# Shaping a nanobody against a DUF3179 protein

The starting design is a 119-residue nanobody set against a DUF3179 domain-containing protein from Bryobacterales, possibly one domain of it. All structures and binding effects here are computed, not measured. Numbering runs sequentially along each chain, without an antibody scheme.

Target: MKPHRRTFLALLLGAPWAALPAERSARGTLTMAGGRPALRTPAGALVYPSGDEPTMGVLRDQRLLGFDMELMGAFTSPDRFTVNPIHTRSIFVHRDGKRLMVTYWCDVCAIRTYTPGKCWCCQEETALDLREKDDAP

Starting design: QVKLQESGGGLVQPGGSLRLSCASSVPISKLILTGWYRQAPGKQRELVAGIVPDTGNEYADSVKGRFTISRDDAKNTVFLQMNSLTTEDTAVYYCNAIHLSGYRVRHYWGQGTQVTVSS

Backbone model:
């Protein structure tokens, strides 16, 4: 079946307006609550992010505790938020009036990654490196 | 560079107390987070207690009510008061600090101090 029929197909595929609403943000201070990462909003409420293992690896990085964070994704309930797995678009720190990407840097090998861990080149722990997103015109 | 030096470990009987100290080469007020980890033989290093900005002191469930973390800014020292010790508390205890320099955040670790709880 090819509905134009295409109207029917678009509805089944969740036309852009119905199935893919604008990506939302969750903003707050990163903290631990009940043994898992949470964002404390300015109003004092807790939002509990979830995501794939690399995403949760970032959110459990203790070097981020206490930072003003912004996560992009979607709420699944008033206090639960699923994070977009593409970290260059979804995990930010706000500091000094800047919106900074969360990255990881090895000084020795000059390698940037987007999850915490040891540098694959020299095995030293990578530093958390907060940097502005490159603005292409 | 942040340098951390632990002291105060030793041998103690069950039910006893110890106070661990961690001296910092930089003012503690410039650290994002400071805390204590421990590693028992054959086990992974685990968080014991931490001082978290805007949240206060955090503790592992296994030590709540028995251990108290504190700081003395004038001495650049973080303390772990350990009471009601059991043999399960036997481990090497490591001081940890998290420091922001520019926009880079790094962990720093002490060399560790041994705590042994044995009758």
């Amino acid at each position: 079946m090819k509905p134009h029929r295409r109207t029917f197909l678009a509805l089944l595929l969740g036309a852009p307006w119905a199935a893919l609403p604008a990506e939302r943000s969750a903003r707050g201070t990163l903290t631990m609550a009940g043994g898992r990462p949470a964002l404390r909003t300015p109003a004092g409420a807790l939002v509990y992010p979830s995501g794939d293992e690399p995403t949760m690896g970032v959110l459990r990085d203790q070097r981020l505790l206490g930072f003003d964070m912004e996560l992009m994704g979607a709420f699944t309930s008033p206090d639960r938020f699923t994070v977009n797995p593409i970290h260059t678009r979804s995990i930010f720190v706000h500091r000094d009036g800047k919106r900074l990407m969360v990255t990881y840097w090895c000084d020795v090998c000059a390698i940037r990654t987007y999850t915490p861990g040891k540098c694959w080149c020299c095995q030293e722990e990578t530093a958390l490196d907060l940097r502005e997103k490159d603005d292409a015109p | 560079q942040v340098k951390l030096q632990e002291s105060g470990g030793g041998l103690v009987q069950p039910g006893g107390s110890l106070r661990l100290s961690c001296a910092s080469s930089v003012p503690i007020s410039k650290l994002i987070l400071t805390g204590w980890y421990r590693q028992a033989p054959g086990k992974q290093r685990e968080l014991v207690a931490g001082i978290v900005p805007d949240t206060g002191n955090e503790y592992a469930d296994s030590v709540k009510g028995r251990f108290t973390i504190s700081r003395d800014d004038a001495k650049n020292t973080v303390f772990l008061q350990m009471n009601s010790l059991t043999t399960e508390d036997t481990a090497v205890y490591y001081c940890n600090a998290i420091h922001l320099s520019g926009y880079r955040v790094r962990h720093y670790w002490g060399q560790g101090t041994q705590v042994t709880v044995s009758s």

The binder's CDR3 supplies most contacts. Its Tyr103 and Val105 pair backbone to backbone with target strand residues Leu130 and Leu128, while its Arg104 and Arg106 form salt bridges with target Asp107. Elsewhere, binder Ile32 rests on target Phe67, and binder Tyr37 and Thr55 hydrogen-bond to target Gln62 and Thr31, respectively.

Each mutant is made from the template, the best design so far, and compared with it. Swaps are carried forward only where stated.

## The CDR loops on the target surface

Problem: After Y103M+R104H, is the binder predicted to bind more or less avidly?

Solution: Less avidly, the prediction suggests. In the template, Tyr103 hydrogen-bonds to target Asp96, and Arg104 pairs with target Asp107 and Asp129. Methionine lacks the hydroxyl and histidine is mostly uncharged, so either could be responsible. The mutant has no reliable pose to inspect.

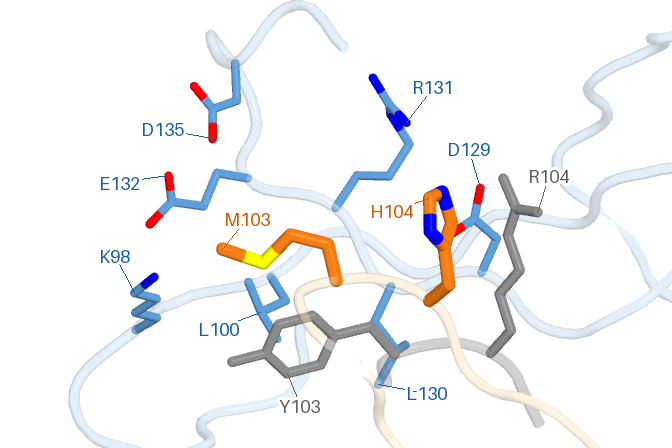
Y103M+R104H near target Leu100, Asp129 and Leu130, with old side chains gray, new ones orange and target residues blue. Only one of the repeated predictions is pictured each time, with dashes for its possible hydrogen bonds; a bond that most other predictions lack is treated as absent in the text.

Problem: Would I32R be expected to raise or lower binding?

Solution: Raise it greatly, the prediction says. In CDR1, Arg32 keeps isoleucine's contact with target Phe67 and adds a hydrogen bond to the backbone of target Leu65. Its long, polar-tipped chain apparently does both jobs, outweighing the like charge of target Arg95 nearby. This becomes the template.

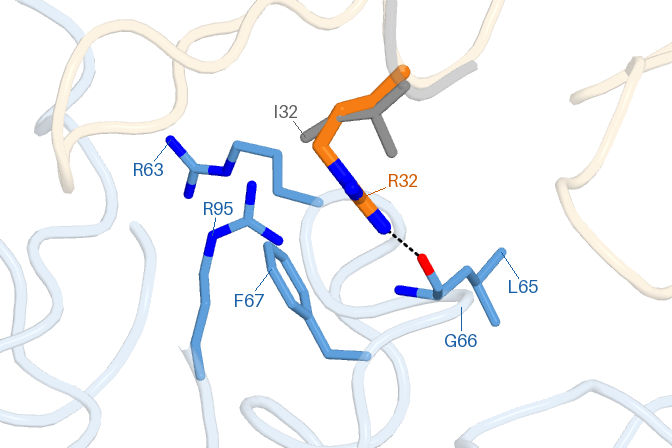
I32R beside target Leu65, Phe67 and Arg95.

Problem: Evaluate E58R+I98V+Y103W: is the predicted binding better, worse, or equivalent?

Solution: A far worse predicted binder, with no dependable pose. The swaps reverse a CDR2 charge at the interface's edge, shorten Ile98 against target Gln62 and Arg63, and enlarge Tyr103. Tryptophan may fit poorly among target Arg95, Leu100 and Leu130, but its effect is not isolated.

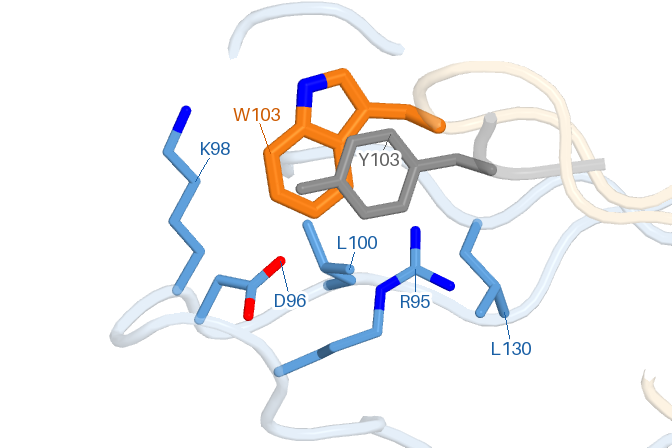
Y103W among target Arg95, Asp96, Leu100 and Leu130.

Problem: Is R32S+L33V+V52A expected to keep, gain or lose binding?

Solution: It is predicted to lose a great deal. Arg32, Leu33 and Val52 all contact target Leu65, and all become smaller. Together the swaps may strip that patch of cover, though the pose is too uncertain to tell.

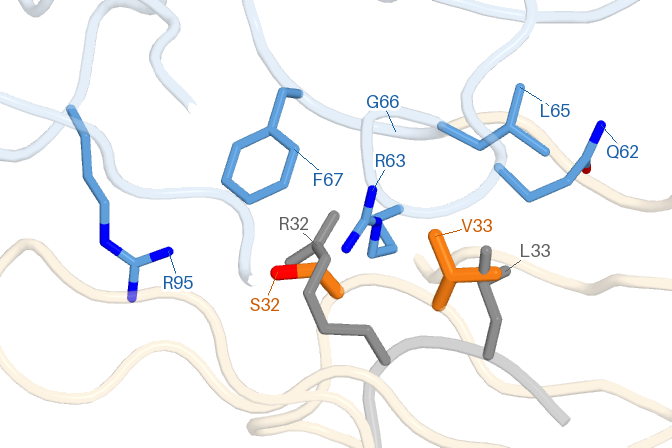
R32S+L33V near target Gln62, Leu65 and Phe67.

Problem: Suppose someone swaps in L100E+H107S. Is that an upgrade?

Solution: Yes, a predicted upgrade. Binder Leu100 only grazes target Phe67 and Arg95, whereas Glu100 forms a salt bridge with that arginine. Ser107 gives up histidine's contact with target Glu125, stays against Arg63 and hydrogen-bonds to Gln62. Either new polar link could help, and both swaps enter the template.

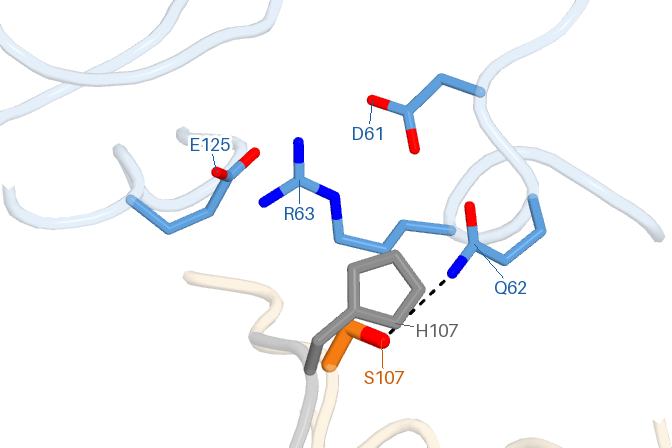
H107S beside target Gln62, Arg63 and Glu125.

## CDR3 and its surroundings

Problem: After R106L, is modelled binding more or less avid?

Solution: Less avid, in the model. Arg106 pairs with target Asp107 and lies against Ala127. Leucine cannot form the salt bridge and only brushes the alanine, which probably explains the loss.

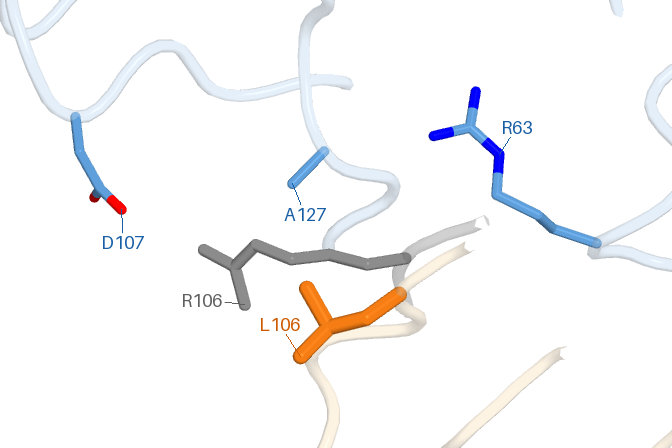
R106L near target Asp107 and Ala127.

Problem: Would E58D+I98V+V105T be expected to raise or lower binding?

Solution: Neither; predicted binding hardly moves. Asp58 gains a hydrogen bond to target Thr31, and Val98 still meets target Arg63. Thr105 keeps the backbone pairing but loses target Phe67, while binder Tyr103 loses several contacts. Gains and losses may cancel, and the template stays.

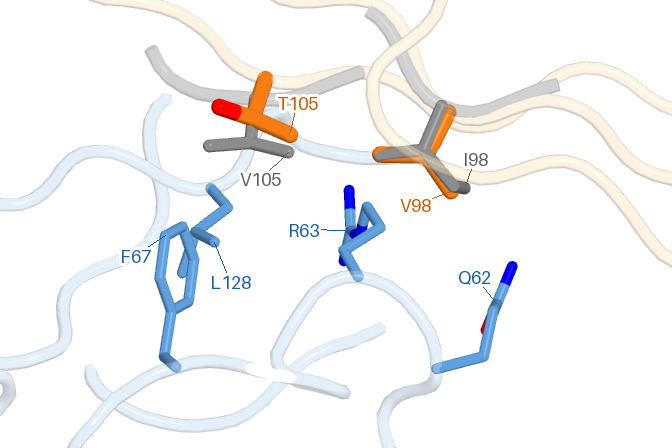
V105T+I98V near target Arg63, Phe67 and Leu128.

Problem: Is Y103F+R106K better, worse, or equivalent?

Solution: Worse, by computation. Lys106 preserves arginine's contacts. Phe103 keeps its backbone pairing but loses the hydrogen bond to target Asp96 and the packing against target Leu100 and Leu130. This suggests that tyrosine's hydroxyl helps seat the ring, although lysine may share the blame.

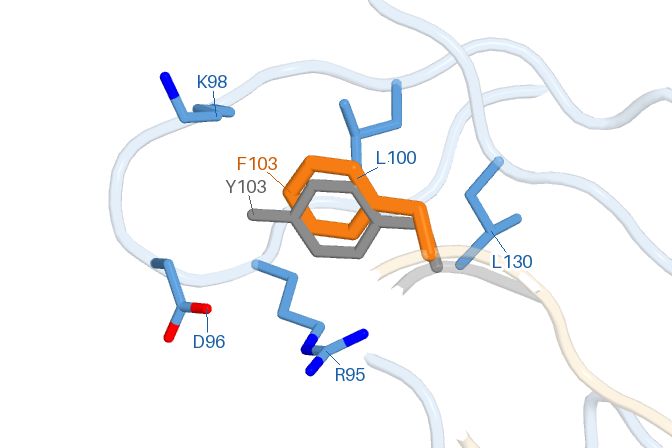
Y103F near target Asp96, Leu100 and Leu130.

Problem: Is R106P predicted to keep, gain or lose binding?

Solution: It is expected to lose heavily. Proline holds neither target Asp107 nor Ala127, and binder residues 103 to 105 each shed a contact. Beyond removing the charge, its rigid ring may distort the stretch that pairs with the target strand.

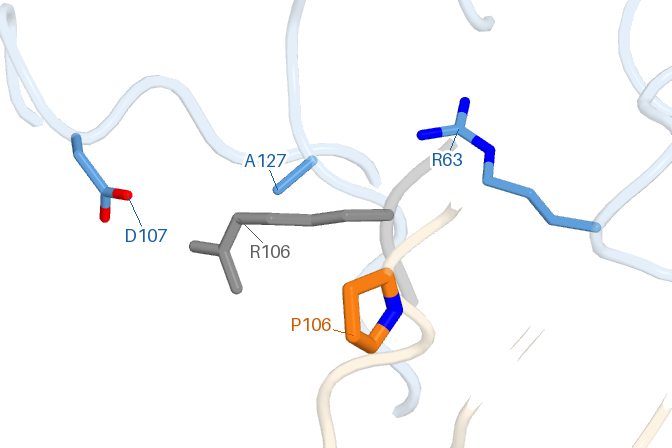
R106P near target Arg63, Asp107 and Ala127.

Problem: Would R32Q be an upgrade?

Solution: No, a steep predicted downgrade. Arg32 at this stage hydrogen-bonds to the target backbone at Arg63 and Leu65 and rests on Phe67. Glutamine makes no lasting contact. Polarity alone seems insufficient without arginine's reach and broad, charged tip.

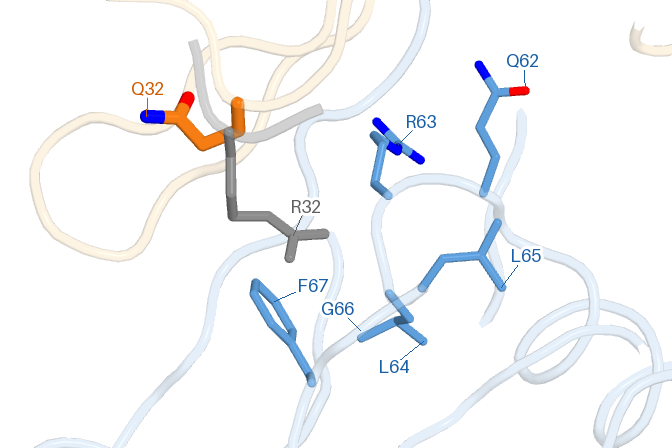
R32Q beside target Arg63, Leu65 and Phe67.

Problem: Does E58I+I98N make predicted binding more or less avid?

Solution: More avid, the model indicates. Asn98 retains isoleucine's contact with target Arg63 and adds a hydrogen bond to Gln62, so an amide seems to suit this polar helical patch. Ile58 stays peripheral, though removing its charge could also contribute. Both swaps join the template.

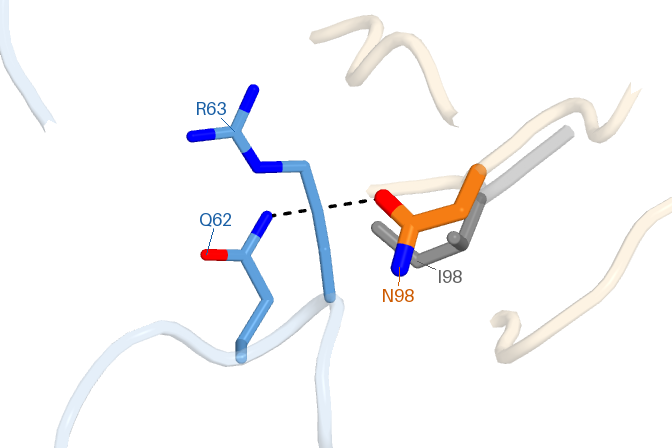
I98N beside target Gln62 and Arg63.

Problem: Is R32L+V105L+R106K predicted to raise or lower binding?

Solution: It is expected to lower it. Leu32 cannot hydrogen-bond to the target Leu65 backbone and scarcely reaches Phe67. Leu105 adds contact with Phe67, and Lys106 keeps its salt bridge. Position 32 is the clearest suspect, though not the only possible one.

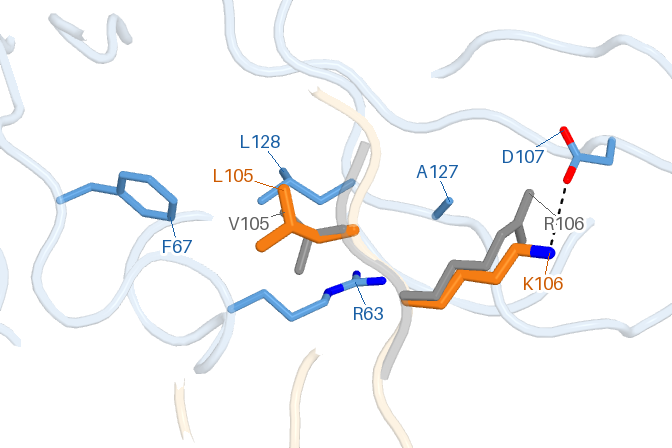
V105L+R106K near target Phe67, Asp107 and Leu128.

## The target's strands and the loops that cover them

Problem: Evaluate T55L: better, worse, or equivalent?

Solution: Equivalent, as modelled. Thr55 in CDR2 now only skims target Thr29 and Gly66, while leucine lies against both and against Thr31. The added contact brings no evident benefit, so the template stays.

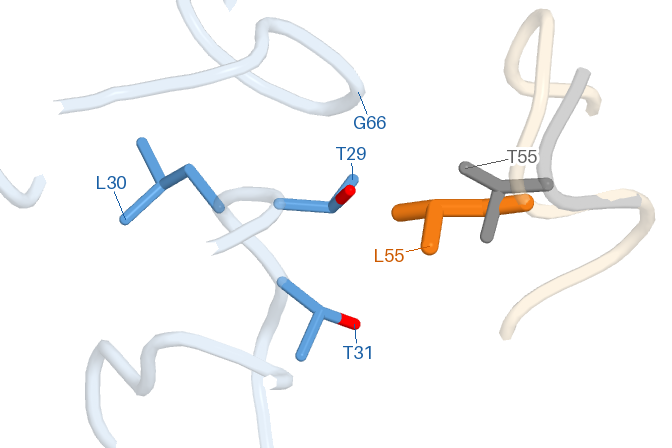
T55L over target Thr29, Thr31 and Gly66.

Problem: Is E100P+R104H expected to keep, gain or lose binding?

Solution: It is predicted to lose much of it. Pro100 abandons the salt bridge with target Arg95. His104 still touches and hydrogen-bonds to target Asp129, but loses both of arginine's salt bridges and its packing on target Trp105 and Ala127. Removing charge pairs at two sites plausibly explains the large drop.

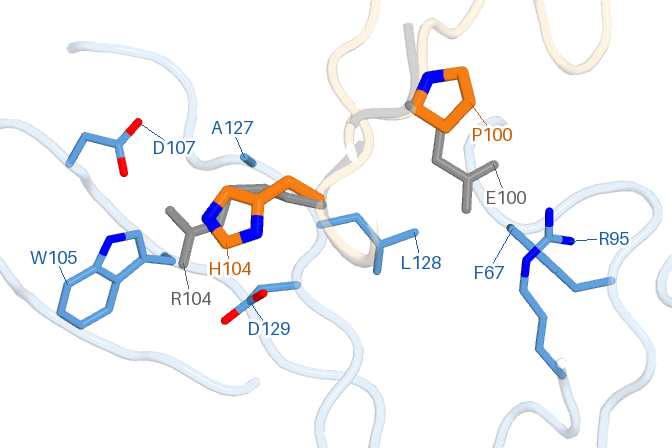
E100P+R104H near target Arg95, Trp105, Asp107 and Asp129.

Problem: Suppose L33A+T34V+T55L goes in. Is it an upgrade?

Solution: Yes, a computed upgrade. Leu55 packs as it does alone, and binder Val105 regains target Phe67. Ala33 gives up leucine's contact with target Gln62, and position 34 has no steady contact before or after. Since T55L alone is neutral, the CDR1 swaps appear to matter, perhaps through loop shape; the contacts do not settle it. All three enter the template.

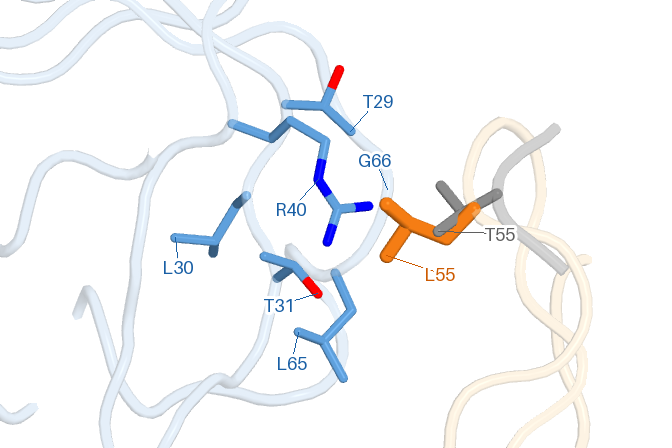
T55L near target Thr29, Thr31, Leu65 and Gly66.

Problem: After L55P+V105L, is computed binding more or less avid?

Solution: Less avid, the prediction says. Pro55 loses leucine's hold on target Thr29, Thr31 and Gly66, and may reshape CDR2. Leu105 keeps valine's contacts and adds a backbone hydrogen bond to target Arg63, making proline the likelier cause.

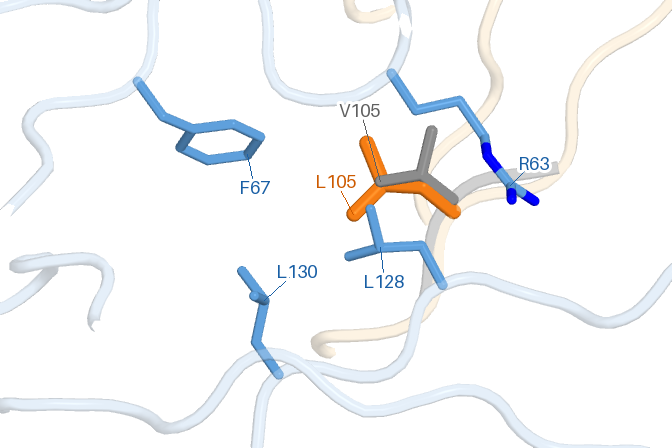
V105L among target Arg63, Phe67 and Leu128.

Problem: Would V52G be expected to raise or lower binding?

Solution: Lower it, as modelled. Glycine has no side chain to replace valine against target Leu65. Binder Arg32 shifts its hydrogen bond from target Leu65 to Gly66, and binder Asn98 loses its bond to target Gln62. Valine may therefore also steady the wider interface.

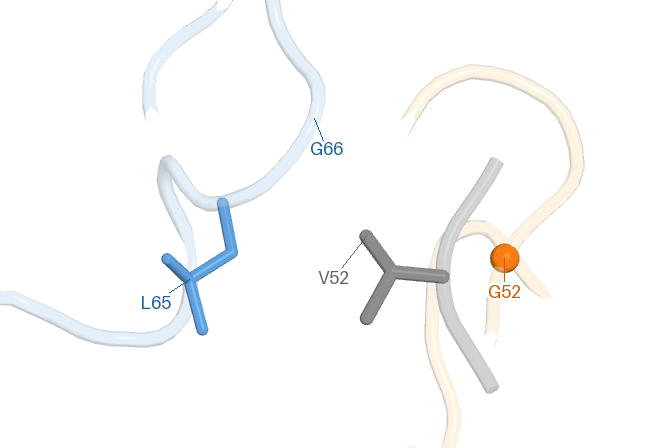
V52G beside target Leu65 and Gly66.

Problem: Is V52L+L55I+N96S better, worse, or equivalent?

Solution: A worse predicted binder. Leu52 keeps target Leu65 and adds Thr31, Ile55 trades target Gly66 for Arg40, and Ser96, like asparagine, only grazes target Gln62. Binder Arg32 loses its hydrogen bond to the Leu65 backbone. The altered CDR2 packing may displace it, but no swap is isolated.

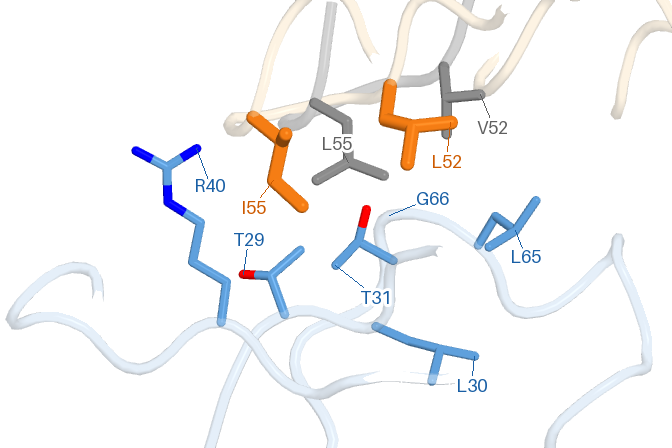
V52L+L55I near target Thr31, Arg40, Leu65 and Gly66.

## What the target wants

The best design carries I32R+L33A+T34V+T55L+E58I+I98N+L100E+H107S. It has a confidently modelled interface and is predicted to bind far better than the start.

Final design: QVKLQESGGGLVQPGGSLRLSCASSVPISKLRAVGWYRQAPGKQRELVAGIVPDLGNIYADSVKGRFTISRDDAKNTVFLQMNSLTTEDTAVYYCNANHESGYRVRSYWGQGTQVTVSS

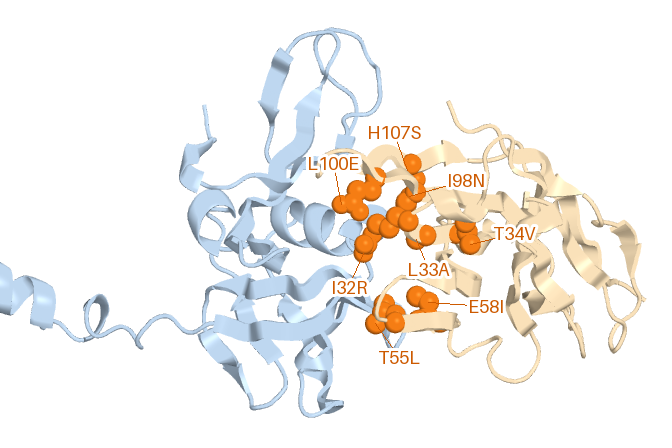
The final complex, with the target pale blue, the binder pale orange and side chains that differ from the start as orange spheres.

The predictions favor arginine at binder position 32, long enough to lie on target Phe67 and hydrogen-bond to the Leu65 backbone. Nearby, they favor a compact hydrophobic side chain at 52, with valine covering target Leu65. Leucine at 55 is accepted but offers no gain alone.

In CDR3, they favor preserving the backbone pairing through Tyr103 and Val105, with the tyrosine also bonding to target Asp96. Arginines at 104 and 106 suit the acidic patch of target Asp107 and Asp129. Glutamate at 100 complements target Arg95, and small polar side chains at 98 and 107 suit target Gln62, although each of these three arrives with another swap.

The predictions argue against shortening Arg32, emptying position 52, removing CDR3's salt bridges or putting proline at the contacting positions tried. Extra packing alone does not reliably improve predicted binding.